Student: The site has a striking arginine, set on a strand among hydrophobic residues. It belongs to UPF0102 protein QNI16_18065 from Xanthocytophaga flavus, and the binder is a 73-residue minibinder.

The target sequence, possibly one domain of the protein: MKYSKTKQTGNRGEDQAAEWLQSKGFEIVTRNFRYKRAEIDLIVRKDSCLIFVEVKTRSGTEFGEPETFVSSTQRKQIHAAAAEYIDSINWQRDIRFDIIAITLGNTTELFHIEDAFY

The starting binder: MDFLKKLNERELQAIEFLLEVAAQMFKDEGPTEETKERAFKKVIRNLKKAELDRIPEEKDIRAALEEIKKLFQ

Tutor: That arginine is the target's R58, and the binder faces the site with its second and third helices. None of these binders has been made or assayed, so every structure and binding effect is a prediction.

Student: The first round swaps F17→D, in the binder's second helix. What happens?

Tutor: The modelled interface improves greatly. F17 lay against the target's R58, F69, A101 and I113. D17 keeps F69, touches F111 and takes over the R58 salt bridge from the binder's E20. A short acid here seems well placed to answer that positive charge, and this becomes the parent sequence.

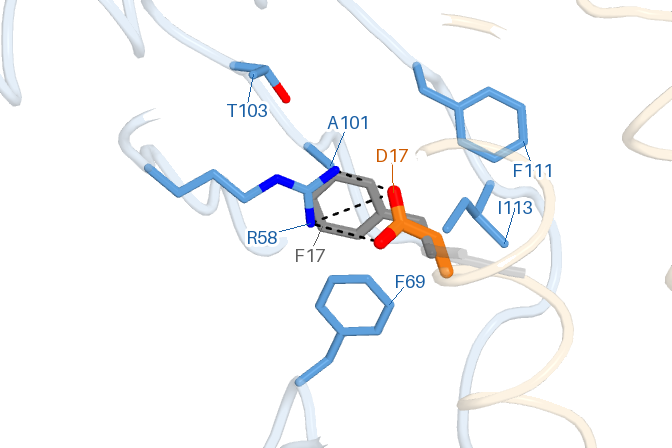
F17→D near the target's R58, F69 and F111, with the old side chain gray, the new one orange and target residues blue. In every panel, a dashed line is a polar contact in that particular model; the discussion ignores those that don't recur across predictions.

Student: And A14→L, a turn earlier?

Tutor: That is a large predicted loss. Leucine touches the target's F111 as alanine did, but the binder's D17 and L18 lose that ring. Its bulk probably pushes the neighbors away, so A14 stays.

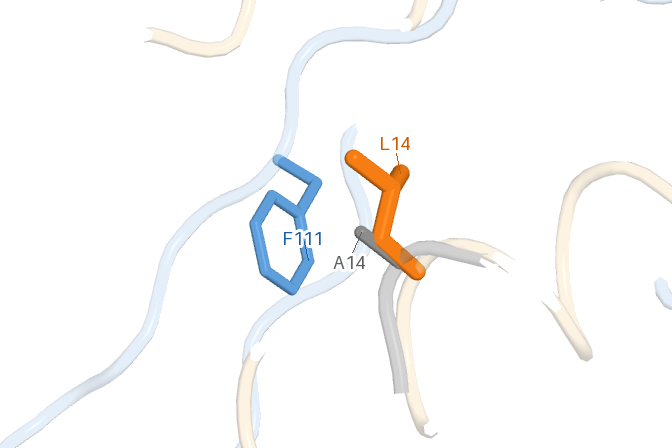
A14→L beside the target's F111.

Student: What about D17→E?

Tutor: It is expected to hurt badly. No reliable binding arrangement emerges, so there are no new contacts to inspect. The charge is unchanged, which suggests that pairing with the target's R58 in this space needs aspartate's shorter reach.

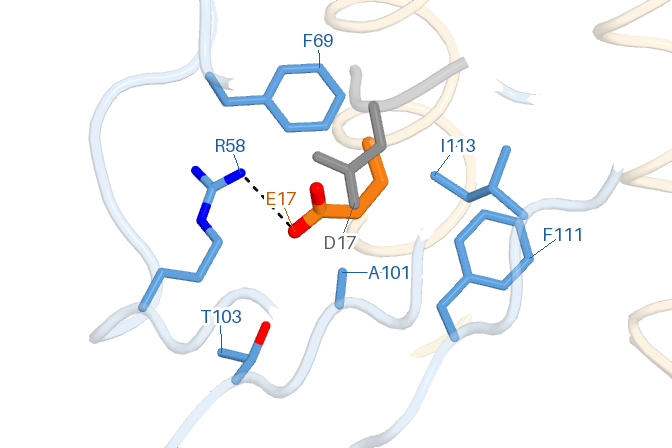
D17→E with the target's R58, F69 and F111.

Student: How does D28→K fare, late in the second helix?

Tutor: It ranks higher and joins the parent sequence. D28 formed a salt bridge with the target's R75. K28 sits near that like charge, but rests against the target's terminal Y118 and hydrogen-bonds to its backbone. Reaching Y118 apparently outweighs the repulsion.

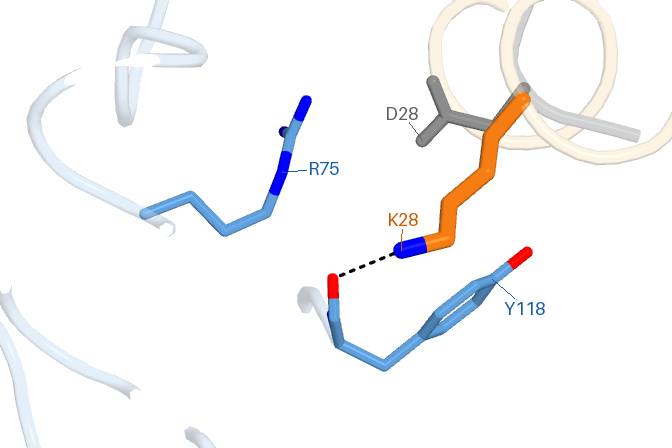
D28→K near the target's R75 and Y118.

Student: Next is Q13→H.

Tutor: The ranking is essentially unchanged. Glutamine touched the target's R58, while histidine leans on F63 instead. It looks like an even trade, and Q13 remains.

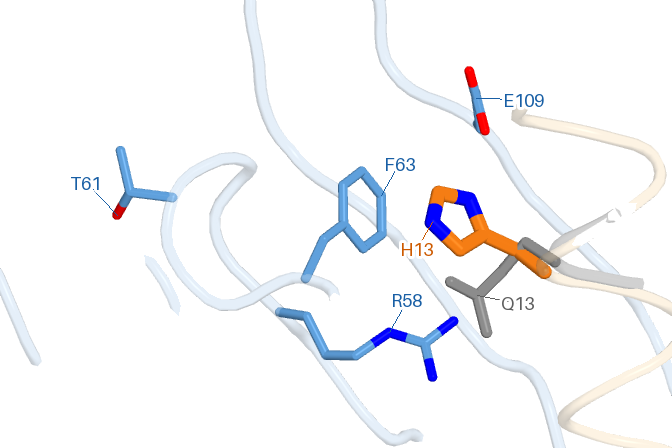
Q13→H with the target's R58 and F63.

Student: And V21→F, midway along that helix?

Tutor: It is computed to be strongly unfavorable. Valine fitted against the target's F69 and A116, but with phenylalanine the binder has no dependable placement. The spot is hydrophobic, yet probably too tight for a ring.

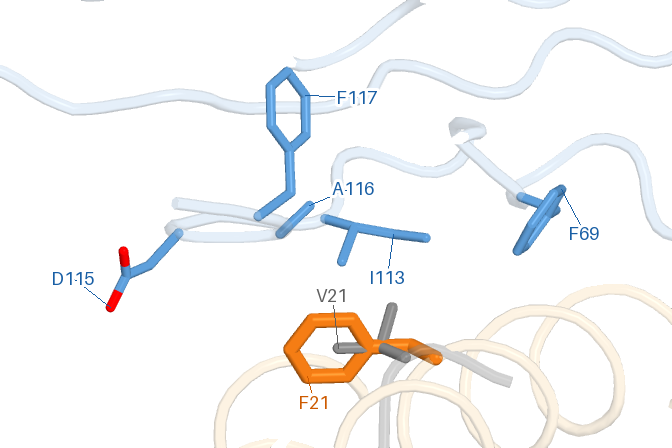
V21→F among the target's F69, I113 and A116.

Student: What do Q13→H, Q24→F and A50→G do together?

Tutor: They bring a predicted gain, and all enter the parent sequence. Q24 only grazed the target's T68 and R75, whereas F24 lies against both, plus F117 and Y118. H13 moves from the target's R58 to T103 and hydrogen-bonds to E109, which loses its salt bridge with the binder's R10. G50, in the third helix, largely gives up the target's F111. A ring among aromatic neighbors is a plausible explanation, but F24 is never tried alone.

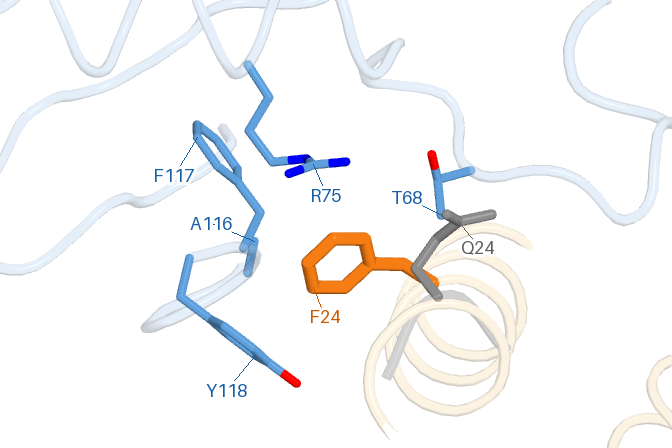
Q24→F with the target's T68, R75, F117 and Y118.

Student: What about R10→K, near the start of the second helix?

Tutor: It is computed to be neutral, so R10 stays. Both side chains lie along the target's E109. Arginine's hydrogen bond to the target's L110 backbone gives way to one from the binder's backbone to E109.

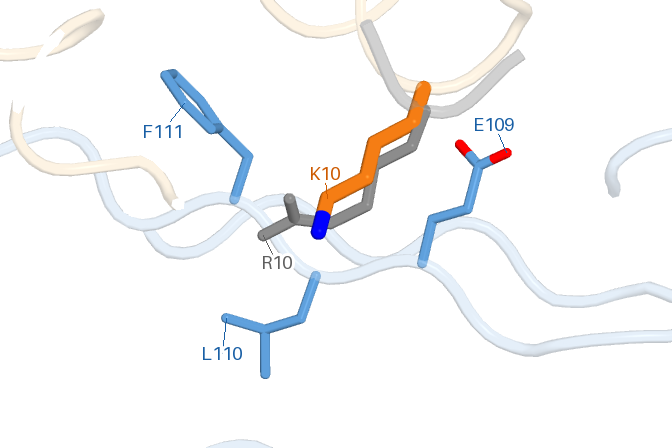
R10→K beside the target's E109 and L110.

Student: And R10→F?

Tutor: The modelled interface holds level, and the parent sequence stands. The ring covers the target's E109, L110 and F111 but gives up the L110 hydrogen bond. Meanwhile the binder's D17 gains a salt bridge with the target's K56. Positive charge seems dispensable at position 10.

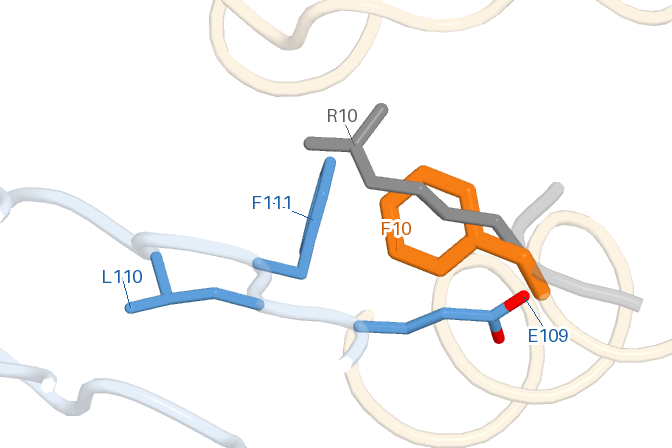
R10→F with the target's E109, L110 and F111.

Student: What does K28→D do?

Tutor: It ranks lower, so K28 is kept. The salt bridge with the target's R75 returns, but the binder's positions 24, 28 and 29 all lose Y118. That tyrosine appears to be worth more than the charge pair.

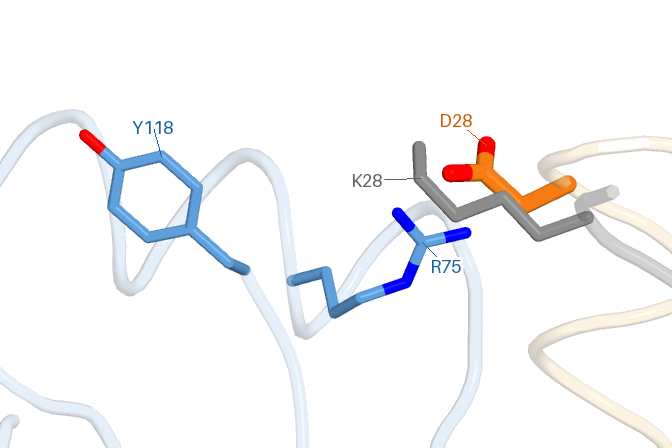
K28→D near the target's R75 and Y118.

Student: This round combines H13→N, F24→K and N46→H.

Tutor: The modelled interface deteriorates sharply, and the binder shifts. N13 leaves the target's T103 and E109 for R58 and T61. K24 touches only T73, abandoning the aromatic patch, while H46, in the third helix, keeps the hydrogen bond to the target's E114 backbone. Losing F24 may be the main cost, but the swaps aren't separated, and none is kept.

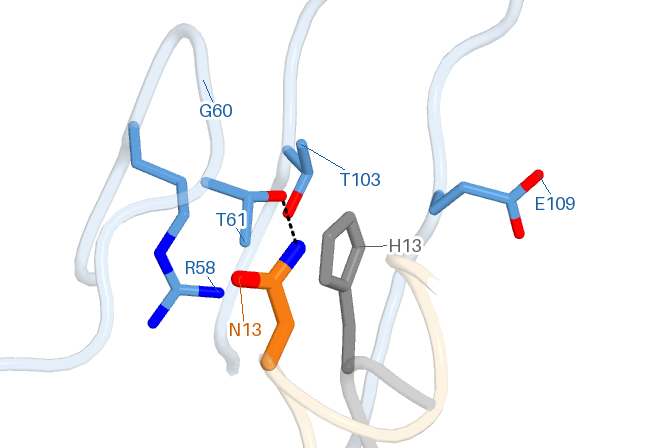
H13→N with the target's R58, T61, T103 and E109.

Student: How about R10→K, E20→F and T35→I?

Tutor: The set is expected to help and is carried forward. E20 touched the target's F63 and F69, whereas F20 spreads over G64, E65, P66 and F69, a loop and helix start whose proline and ring suit an aromatic partner. K10 stays on the target's E109, and position 35, in the third helix, has no lasting contact either way. Since R10→K alone was neutral, F20 is the likeliest contributor, though it isn't isolated.

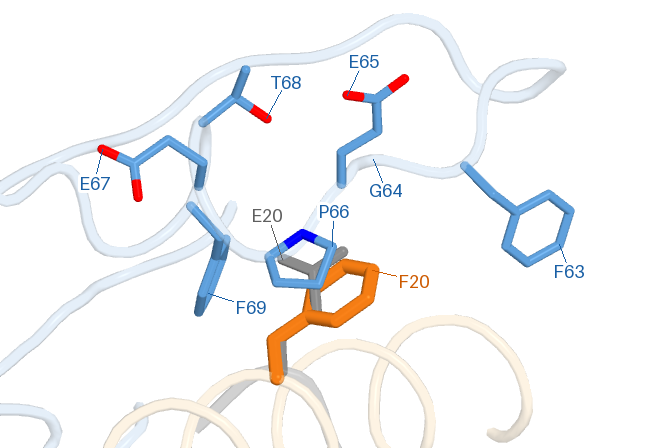
E20→F with the target's G64, E65, P66 and F69.

Student: And E9→R?

Tutor: It ranks about the same, so E9 remains. Glutamate only brushed the target's G60 and E109, and arginine hydrogen-bonds to the G60 backbone. At the rim of the interface, such a bond may offer little over one to water.

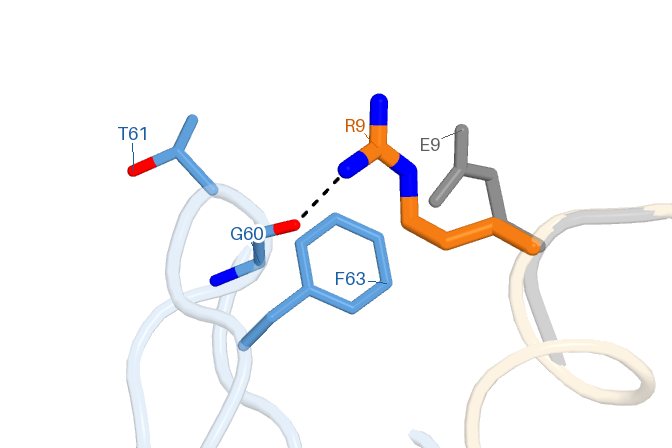
E9→R near the target's G60.

Student: What does A14→P do?

Tutor: The predicted loss is severe. Alanine sat against the target's F111, and with proline no credible complex forms. Lacking a backbone NH, proline probably distorts the binder's main contact helix.

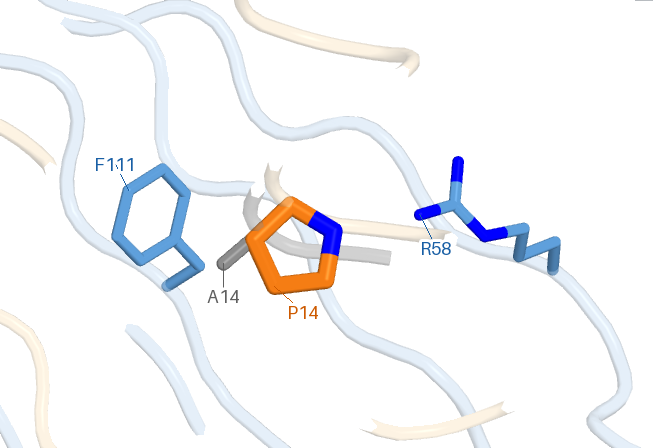
A14→P with the target's R58 and F111.

Student: What about K28→D on the current parent sequence?

Tutor: Here it ranks far lower and is dropped. D28 again trades the target's Y118 for a salt bridge with R75. The binder's F24 gains P66 but loses F117, and its H13 loses R58 and F63, suggesting a disturbance along the helix.

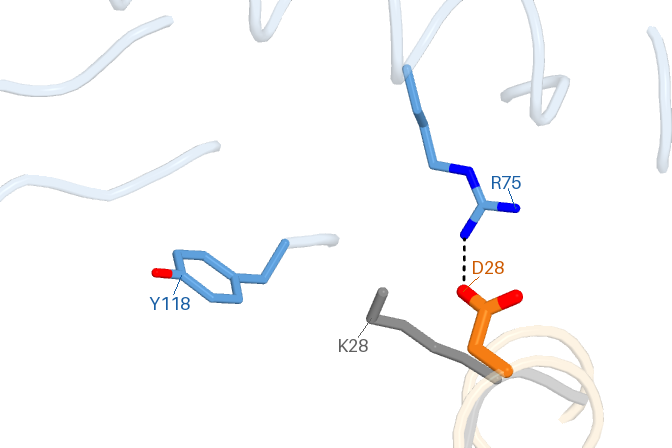
K28→D beside the target's R75 and Y118.

Student: Now K10→Y, E16→R and V21→F.

Tutor: They are expected to hurt a great deal. The old residues touched the target's E109, F63, and I113 with A116, respectively, and the variant finds no convincing fit. V21→F did this alone, so it may suffice, leaving the other swaps unjudged.

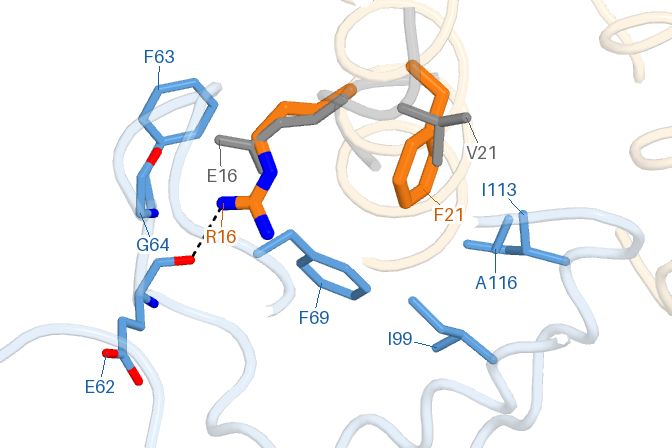
V21→F and E16→R with the target's F63, F69, I113 and A116.

Student: And F20→M, E29→K and N46→Y?

Tutor: That combination is computed to be highly unfavorable, with no trustworthy placement. It alters the ring against the target's P66 and F69, the hydrogen bond to Y118 and the one to the E114 backbone. Any of these could be responsible.

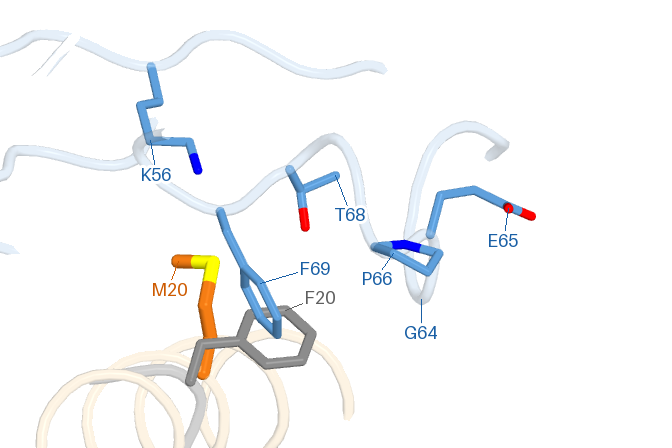
F20→M with the target's G64, E65, P66 and F69.

Student: How does A14→N fare?

Tutor: The modelled interface deteriorates drastically, leaving the binder's position unresolved. Asparagine would put a larger, polar group where a methyl met the target's F111. Together with leucine and proline, it suggests a need for something small and helix-friendly.

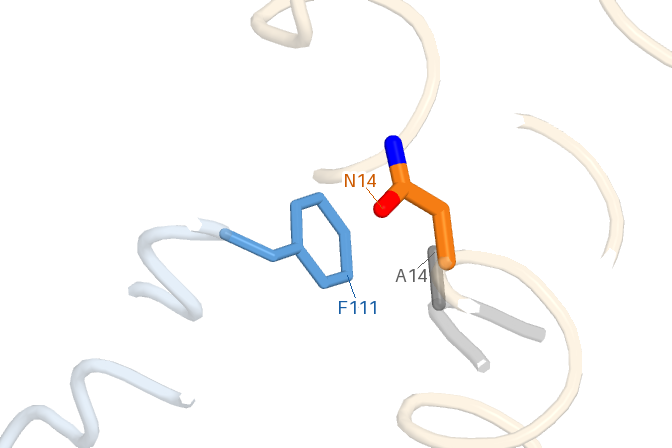
A14→N beside the target's F111.

Student: Which design ranks highest overall?

Tutor: The one from round twelve, far above the start and with a confidently predicted interface. It carries R10→K, Q13→H, F17→D, E20→F, Q24→F, D28→K, T35→I and A50→G.

Its sequence: MDFLKKLNEKELHAIEDLLFVAAFMFKKEGPTEEIKERAFKKVIRNLKKGELDRIPEEKDIRAALEEIKKLFQ

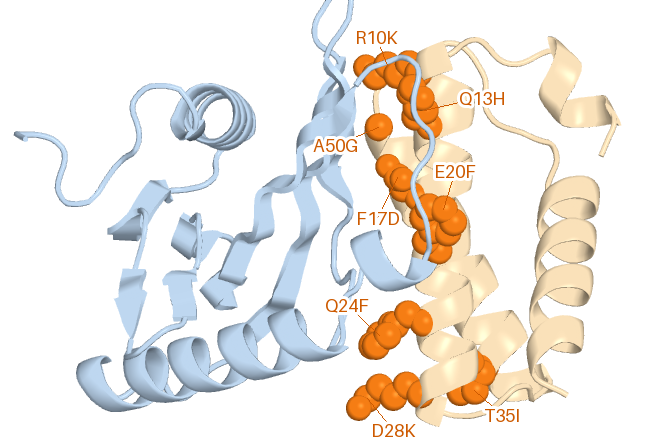
The final complex, with the target pale blue, the binder pale orange and side chains that differ from the start as orange spheres.

Student: So what does this target want from a binder?

Tutor: The predictions favor a helix with aspartate at 17 to pair with the target's R58, flanked by small side chains: alanine at 14 against F111, and valine at 21 against I113 and A116. They favor lysine at 28 against the target's Y118, which the binder's E29 also holds. Aromatic rings at 20 and 24 appear to suit the target's P66/F69 and F117/Y118 patches, though that evidence comes from combined swaps.

In the third helix, the binder's K42 and K49 pair with the target's D115 and E114, and its N46 bonds to the E114 backbone, but none is varied alone. Binder positions 9, 10 and 13 look more forgiving. The predictions argue against glutamate or phenylalanine at 17, bulk at 14 or 21, proline at 14, and an aspartate at 28 that gains the target's R75 at the cost of Y118.